Designing a minibinder for a BolA family protein

The starting design is a helical minibinder of 70 residues, and its target is the BolA family member 2 L homeolog from Euteleostomi.

Target sequence: MAEDGSVSAESLQEKLIRELQAEHVEVQDTSPNHCSTSFKVLVVSPLFEGKALLQRHRLVNGCLAEELKVIHAFEQKTLTPAQWEQEKQK

Starting design: SRLERELERLVNELFAGVDDPDEEDIYIVTMSVKYELESEGEGRFNREIERIIERIARRKLEEYRARMAQ

Predicted structure:
């Protein structure tokens, strides 16, 4: 098992909800064999309102700074609640 | 090329509205573009593509710095 010093999709989701007040979080384990070493994340938070895309990504990376030390690949998409409503209609 | 134009468009979107980009943003931009490329089809991101993205992002940072020096 990859529990020693690793993160999980659930732990990332919980932290993003707690720390960024995210209204919706999707975390996908993109690792080969799904061993929790690479992730793709969608984060919906009102804290992103009024911020440029790069500023939003900086905020997420700061929140997950310790976790990112052990993640091999981390990809993210950051949406405001309004943008998420538009995304759901596609 | 068509691919390079697409990559530049994605990088430009990430830099839009950013007042003070820096070296750390190069890595953030690269991983963000990776996300978009992989949403469009698997296998579109590799080391060569990564280097192209980093080069485009670094050029945008240098252009910003040159404008501020005027």
């Amino acid at each position: 098992m990859a529990e020693d010093g690793s993160v999980s999709a659930e732990s990332l989701q919980e932290k993003l909800i707690r720390e960024l007040q995210a209204e919706h979080v999707e975390v996908q384990d993109t690792s080969p064999n799904h061993c929790s070493t690479s992730f793709k994340v969608l984060v919906v938070s009102p804290l992103f309102e009024g911020k440029a895309l790069l500023q939003r990504h900086r905020l997420v990376n700061g929140c997950l700074a310790e976790e990112l030390k052990v993640i091999h690949a981390f990809e993210q998409k950051t949406l405001t609640p309004a943008q998420w409503e538009q995304e759901k209609q596609k | 090329s068509r691919l390079e134009r697409e990559l530049e468009r994605l990088v430009n979107e990430l830099f839009a509205g950013v007042d003070d980009p820096d070296e750390e943003d190069i890595y953030i931009v690269t991983m963000s573009v990776k996300y978009e490329l992989e949403s469009e089809g698997e296998g579109r991101f590799n080391r060569e593509i990564e280097r192209i993205i980093e080069r485009i992002a670094r050029r945008k940072l240098e252009e910003y710095r040159a404008r501020m020096a005027q």

Every structure and binding outcome described here is computed rather than measured.

The binder sits across two areas of the target. On the target's helical side, binder Leu14 rests against target Leu53, while binder Phe15, Val18, Asp25, Ile28 and Val29 gather around target Leu54. Binder Asp25 also forms a salt bridge with target Arg58, and binder Ser32 hydrogen-bonds to target His57. On the strand side, binder Tyr35 lies against target Lys40, Glu75, Gln76 and Lys77. Beside it, binder Lys34 pairs with target Glu75, and binder Glu38 with target Lys40.

Each mutant carries edits to the best binder so far, called the parent sequence.

1. Glutamate in place of Ser39 seems, in the prediction, to favor binding. The serine, in helix 2, has no steady contact with the target, whereas the longer, negatively charged glutamate forms a salt bridge with target Lys77. That attraction appears to outweigh the like charge of target Glu87 nearby. The edit is carried forward.

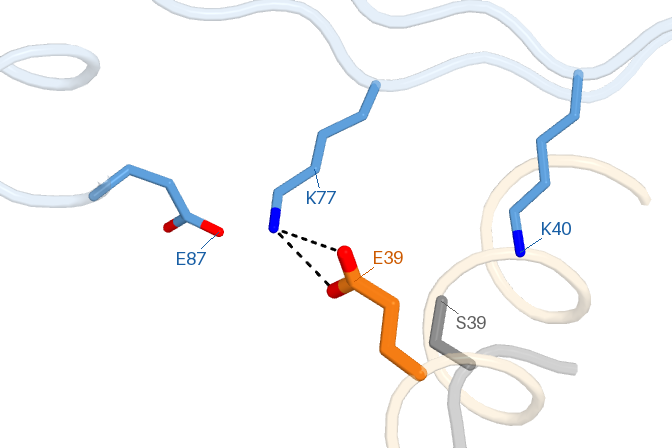
Glutamate in place of Ser39, with the old side chain gray, the new one orange, and target Lys40, Lys77 and Glu87 blue. Each close-up shows one of several predicted models, with close polar atoms joined by dashes; the discussion ignores those that don't recur across predictions.

2. Relative to the parent sequence, isoleucine in place of Leu14 and tyrosine in place of Val18 make a far poorer predicted binder. Leu14 in helix 1 and Val18 in the following loop normally cover target Leu53 and Leu54, respectively. The mutant cannot be placed reliably on the target. Altered branching or added bulk may spoil this hydrophobic fit, and both edits are dropped.

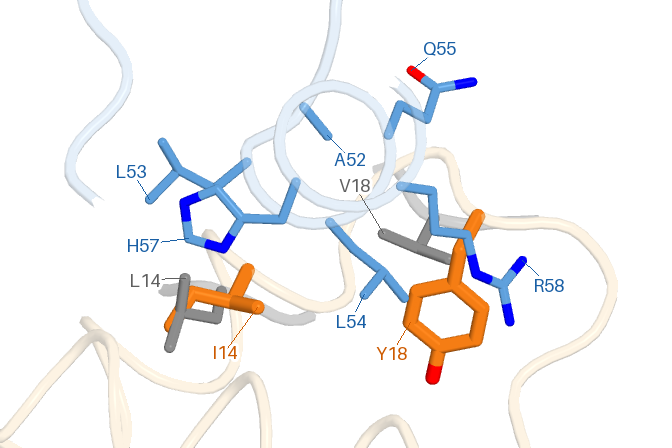
Isoleucine in place of Leu14 and tyrosine in place of Val18, near target Leu53 and Leu54.

3. With methionine in place of Glu13 and tryptophan in place of Val18, computed binding is far worse than for the parent sequence. Glu13, in helix 1, originally leans on target Leu53 and Val18 on target Leu54, but now no dependable complex emerges. Another failure with a large ring at binder position 18 suggests limited room, although neither mutant isolates that change. Neither edit is kept.

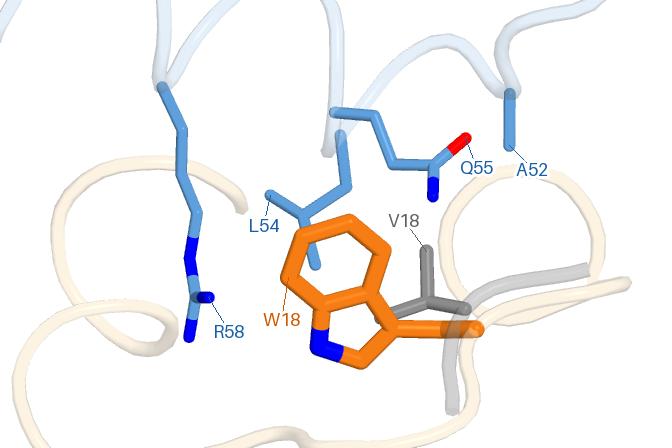
Tryptophan in place of Val18, near target Ala52, Leu54, Gln55 and Arg58.

4. Isoleucine in place of Pro21 appears favorable to modelled binding. Both residues only graze target Arg58 from the binder's loop, and binder Val29 loses its contact with target Leu54, so the contacts do not explain the gain. Removing proline's backbone constraint may let the loop settle differently. Ile21 joins the parent sequence.

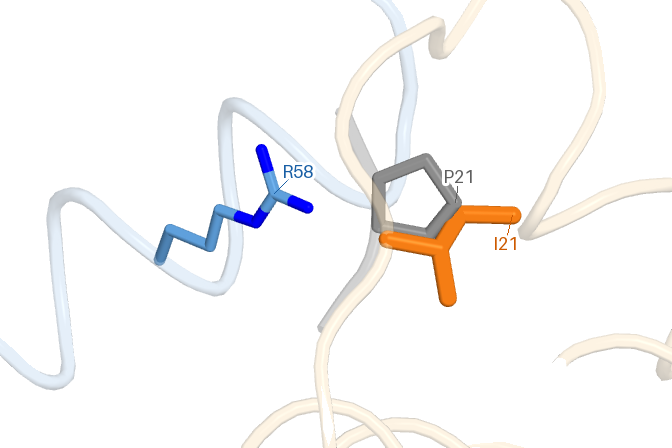
Isoleucine in place of Pro21, near target Arg58.

5. Phenylalanine in place of Tyr35 and arginine in place of Glu39 are predicted to make a poorer binder than the parent sequence. The ring keeps target Lys40 and Gln76 but loses target Glu75 and Lys77, and arginine puts a positive charge beside that same Lys77 where there was a salt bridge. Binder Ile28 and Met31 also lose touch with target Asn61 and Glu75, respectively. Either edit could contribute, and both are discarded.

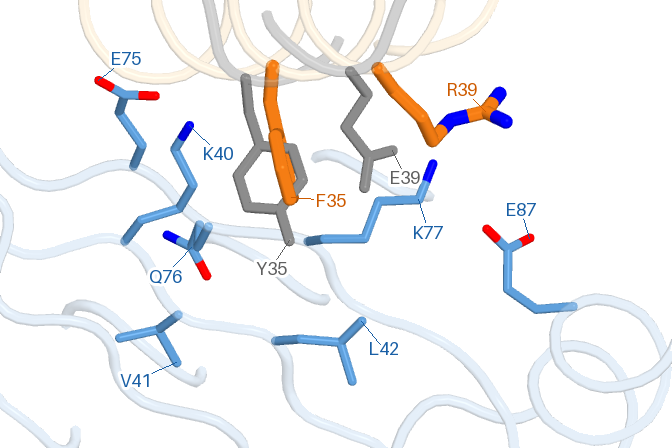
Phenylalanine in place of Tyr35 and arginine in place of Glu39, near target Lys40, Glu75, Gln76 and Lys77.

6. The mutant with glutamate in place of Asp25 and phenylalanine in place of Glu36 comes out far worse in the computation. Within helix 2 of the parent sequence, Asp25 touches target Leu54 and pairs with target Arg58, while Glu36 only brushes target Lys77. The mutant's placement is uncertain. Glutamate preserves the charge at binder position 25, so its extra length or the new ring at 36 may be responsible. Neither edit stays.

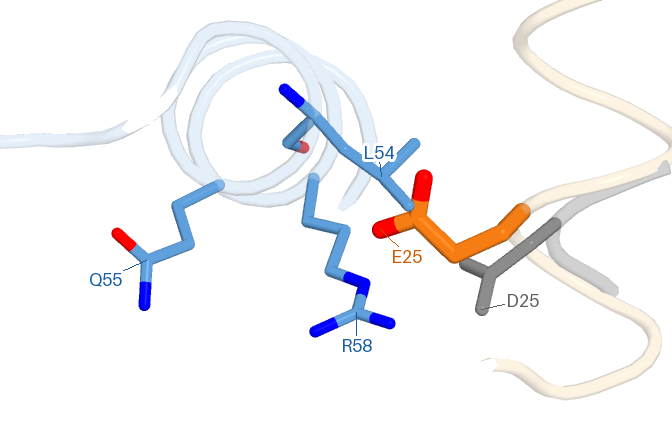
Glutamate in place of Asp25, with the mutant laid onto the parent sequence's pose near target Leu54, Gln55 and Arg58.

7. Serine in place of Ile28 and glutamate in place of Tyr35 together seem highly unfavorable to predicted binding. Ile28, in helix 2, normally nestles among target Leu54, His57, Arg58 and Asn61, while Tyr35 covers the target's strands. The edits remove nonpolar surface from both areas at once, which plausibly explains why no convincing arrangement is found. The parent sequence stands.

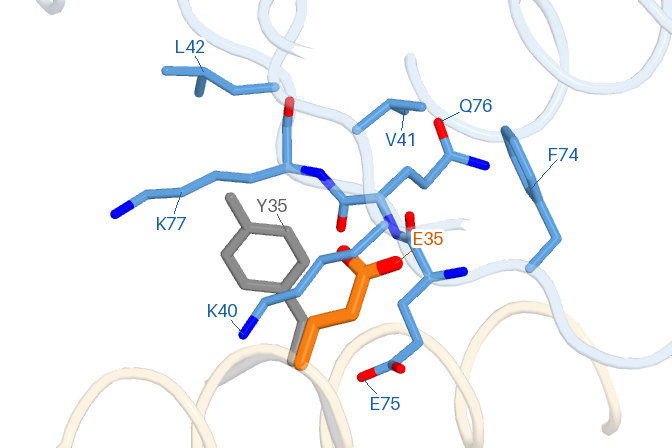
Glutamate in place of Tyr35, with the mutant laid onto the parent sequence's pose near target Lys40, Glu75, Gln76 and Lys77.

8. Relative to the parent sequence, tryptophan in place of Ile21 and histidine in place of Glu38 give a poorer modelled binder. Despite its size, tryptophan still only skims target Arg58. Histidine trades the salt bridge with target Lys40 for a hydrogen bond to target Glu75, and binder Glu13 loses contact with target Leu53. The missing charge pair is a plausible cause, though untested alone. Both edits are dropped.

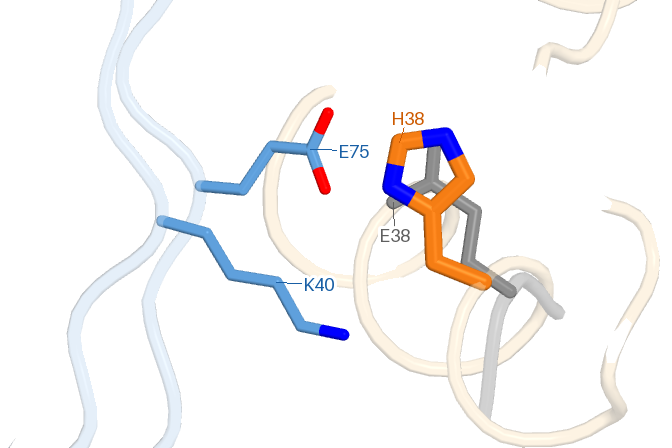
Histidine in place of Glu38, near target Lys40 and Glu75.

9. With phenylalanine in place of Leu14, computed binding is about equal to that of the parent sequence. The ring keeps leucine's contact with target Leu53 and also reaches target His57. This position evidently has room for a larger side chain, but the added contact brings no clear benefit, so leucine stays.

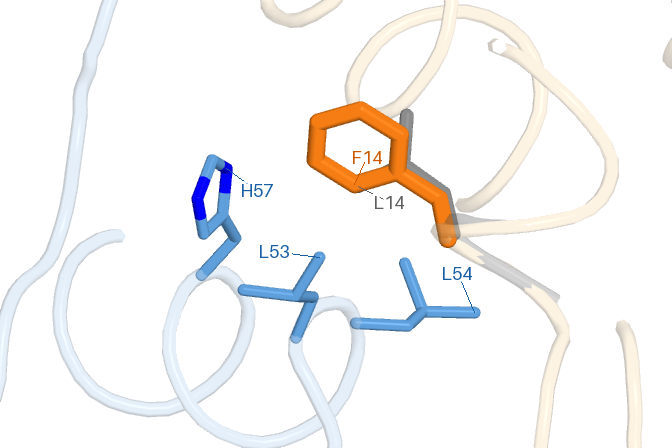
Phenylalanine in place of Leu14, near target Leu53, Leu54 and His57.

10. Phenylalanine in place of Tyr35, now by itself, appears unfavorable to predicted binding. Either ring lies against target Lys40, Glu75, Gln76 and Lys77, so no lost contact accounts for the result. The only chemical difference is tyrosine's hydroxyl, which may suit these polar surroundings better than a bare ring edge. Tyrosine is retained.

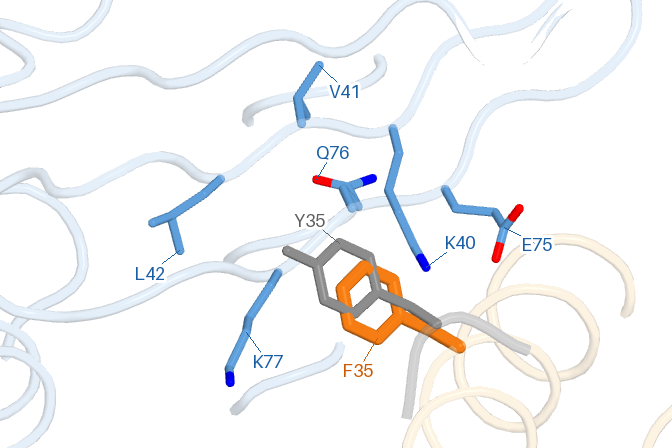
Phenylalanine in place of Tyr35, near target Lys40, Glu75, Gln76 and Lys77.

11. Phenylalanine in place of Val18 and lysine in place of Tyr35 are expected to make a much poorer binder than the parent sequence. There is no trustworthy bound structure to inspect. A ring might crowd target Leu54 where valine fits, and lysine would replace aromatic packing with a positive charge near target Lys40 and Lys77. The effects cannot be separated, and neither edit is kept.

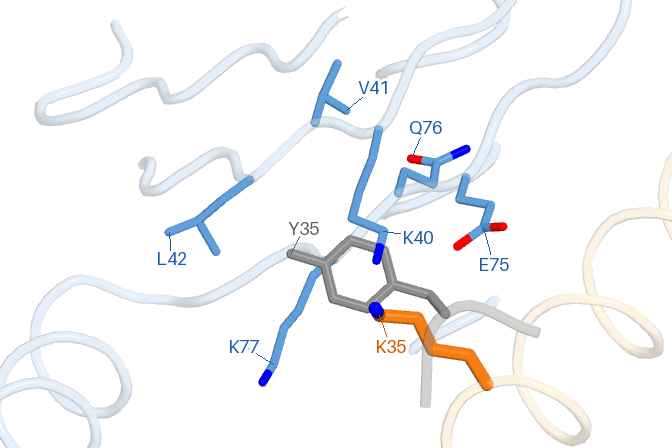
Lysine in place of Tyr35, near target Lys40, Glu75, Gln76 and Lys77.

12. Set against the parent sequence, the mutant with tryptophan in place of both Phe15 and Ile28 is computed to be far worse. The original residues converge on target Leu54 from helices 1 and 2, and the mutant has no well-defined position on the target. Tryptophan is also hydrophobic, so excess bulk in a closely fitted cluster is a reasonable inference. Both edits are discarded.

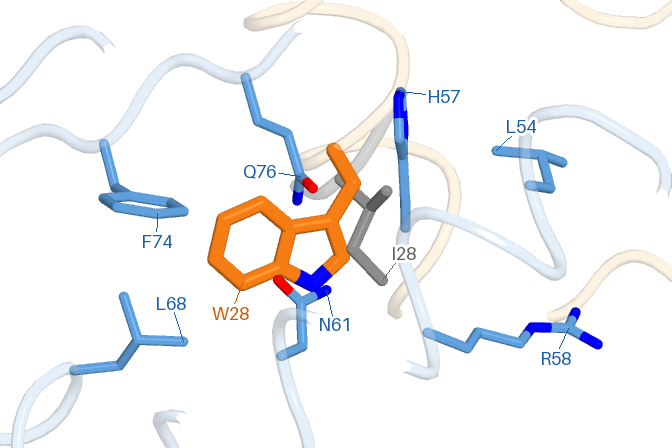
Tryptophan in place of Ile28, near target Leu54, His57, Arg58 and Asn61.

13. Valine in place of both Ile21 and Ser32 seems unfavorable to modelled binding. Val21 keeps the same glancing approach to target Arg58, while Val32 rests against target His57 without serine's hydrogen bond. The cost could come from that lost bond, from a branched side chain in a tight space, or from the loop edit. The parent sequence is unchanged.

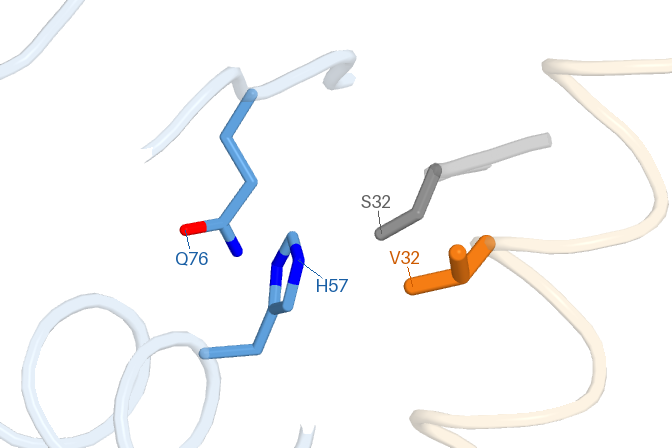
Valine in place of Ser32, near target His57 and Gln76.

14. Relative to the parent sequence, glutamate in place of Leu14 and phenylalanine in place of Tyr35 make a roughly equivalent predicted binder. Glu14 still touches target Leu53, and adds a hydrogen bond to target His57 and a backbone-to-backbone one with target Leu54. Phe35 keeps tyrosine's neighbors. Since Phe35 alone is unfavorable, the new bonds may be compensating for it. Neither edit is carried forward.

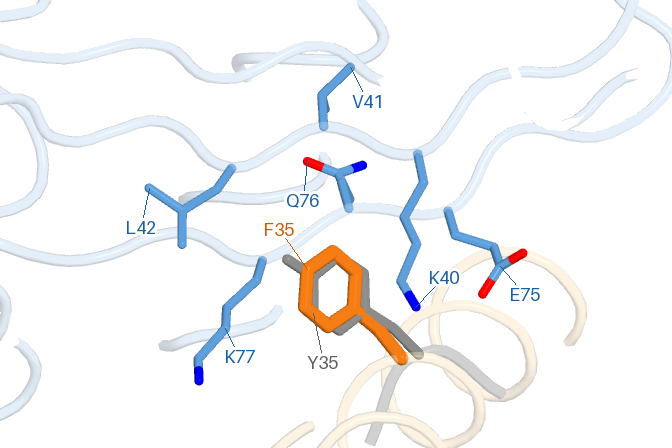
Phenylalanine in place of Tyr35, beside target Lys40, Glu75, Gln76 and Lys77.

15. With glycine in place of both Met31 and Ser32, computed binding is better than for the parent sequence. Helix 2 gives up methionine's packing against target Phe74 and Glu75 and serine's hydrogen bond to target His57, leaving only faint contact. Binder Glu13 also parts from target Leu53. These losses do not explain a gain, but less bulk may let the helix seat more comfortably, which would also fit the Val32 result. Both glycines are kept.

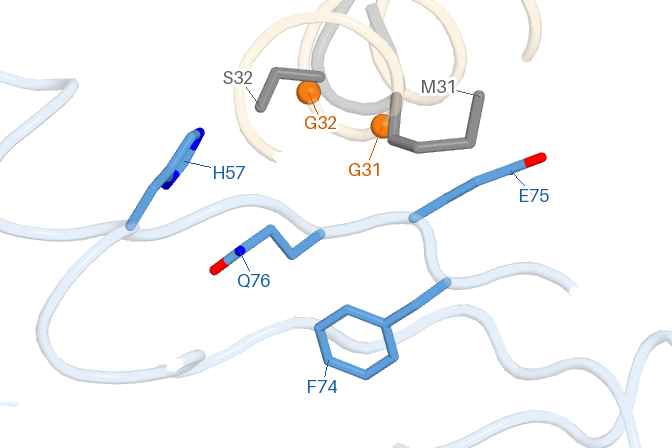
Glycine in place of Met31 and Ser32, near target His57, Phe74, Glu75 and Gln76.

16. Glutamate in place of Asp20 and leucine in place of Ile56 together appear to favor predicted binding. In the loop, Glu20 preserves a backbone hydrogen bond to target Arg58 but lacks aspartate's salt bridge to it. Binder position 56, in helix 3, has no lasting target contact before or after. The contacts leave the improvement unexplained, and the edits advance as a pair.

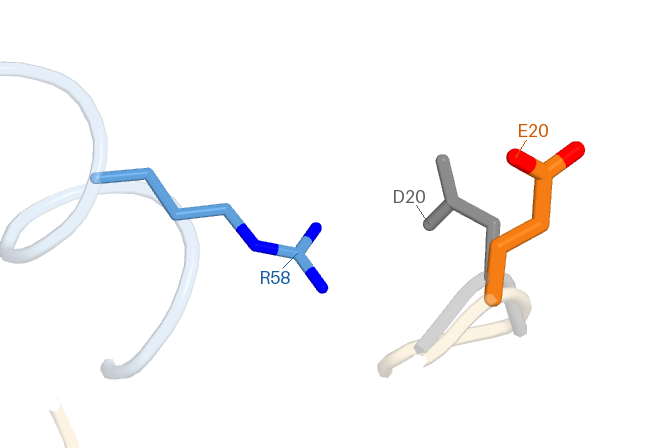
Glutamate in place of Asp20, near target Arg58.

17. Phenylalanine in place of both Leu14 and Lys34 makes a poorer modelled binder than the parent sequence. By now Leu14 touches target Leu53 and His57 and shares a backbone hydrogen bond with target Leu54; Phe14 keeps only the packing. Phe34, in helix 2, still meets target Glu75 but cannot form a salt bridge. Phe14 alone is neutral in an earlier parent sequence, which points tentatively to the loss of lysine. Both edits are dropped.

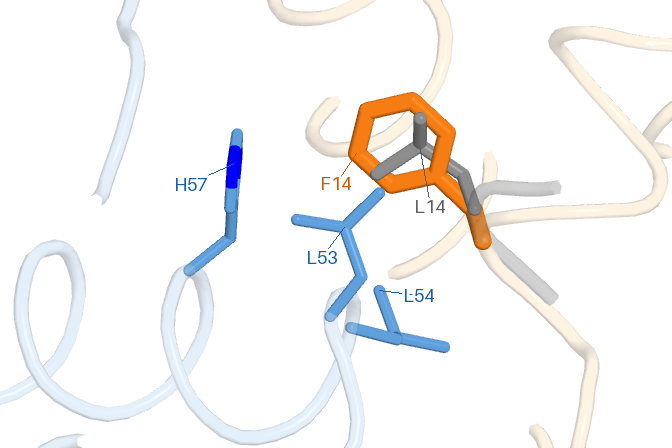
Phenylalanine in place of Leu14, beside target Leu53, Leu54 and His57.

18. The mutant with isoleucine in place of Leu7 and arginine in place of Glu8 is computed to bind better than the parent sequence. Neither helix 1 position engages the target steadily, before or after. Elsewhere, binder Glu36 gains a salt bridge with target Lys77, so the benefit may be indirect, perhaps through a shift in how the helices sit. Both edits are adopted.

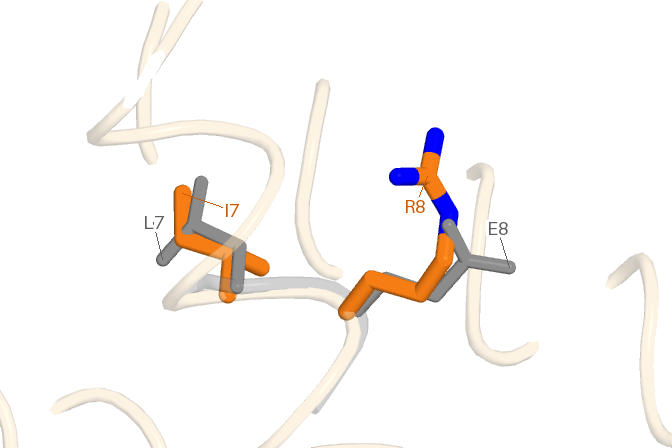
Isoleucine in place of Leu7 and arginine in place of Glu8, with no target residue close enough to draw.

19. Tyrosine in place of Lys60 seems inconsequential for predicted binding. Neither side chain makes a persistent target contact from helix 3, which probably explains why exchanging a charge for a ring matters so little. Lysine stays.

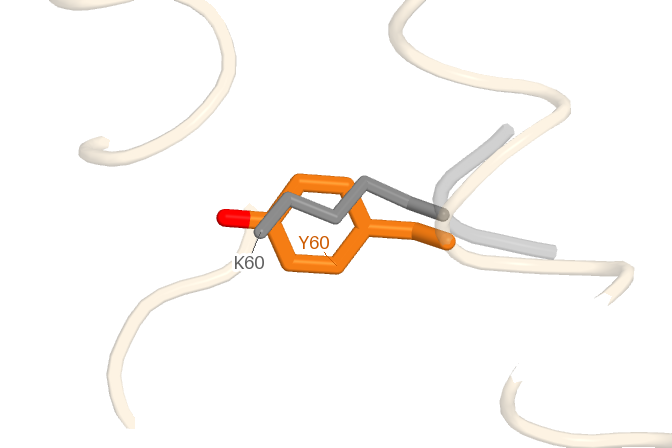
Tyrosine in place of Lys60, with no target residue close enough to draw.

The best design overall is mutant 18, which is predicted to bind far better than the starting design and has a confidently modelled interface. Its accumulated edits give it Ile7, Arg8, Glu20, Ile21, Gly31, Gly32, Glu39 and Leu56.

Final design: SRLEREIRRLVNELFAGVDEIDEEDIYIVTGGVKYELEEEGEGRFNREIERIIERLARRKLEEYRARMAQ

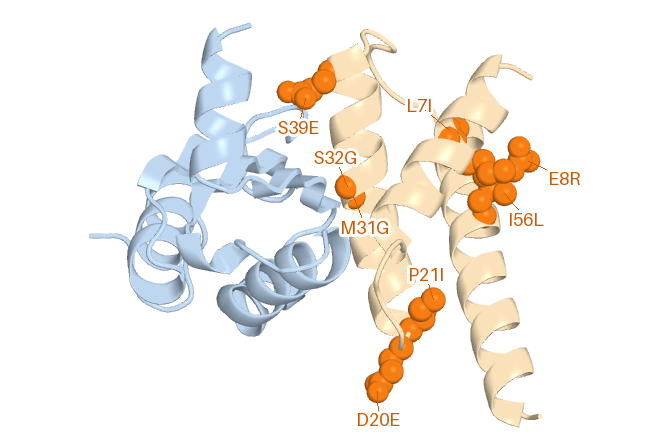
The whole final complex, with the target pale blue, the binder pale orange, and side chains that differ from the start as orange spheres.

On this target's helical side, the predictions favor a closely fitted hydrophobic cluster around target Leu53 and Leu54, supplied by binder Leu14, Phe15, Val18 and Ile28. Binder position 14 tolerates some variety, but every mutant with a larger aromatic residue at 15, 18 or 28 fares far worse, always with a second edit present. Next to this cluster, target Arg58 is met by the charge of binder Asp25 and a backbone hydrogen bond with binder Glu20. Isoleucine is preferred to proline at binder position 21, and glycines are favored as a pair at 31 and 32.

On the strand side, the predictions favor tyrosine at binder position 35, hydroxyl included, surrounded by complementary charges: binder Lys34 for target Glu75, binder Glu38 for target Lys40, and binder Glu36 and Glu39 for target Lys77. Of these charges, only Glu39 is tested alone. The changes to avoid, as far as the predictions show, are overfilling the hydrophobic cluster, replacing the tyrosine, and removing or reversing the charges around it.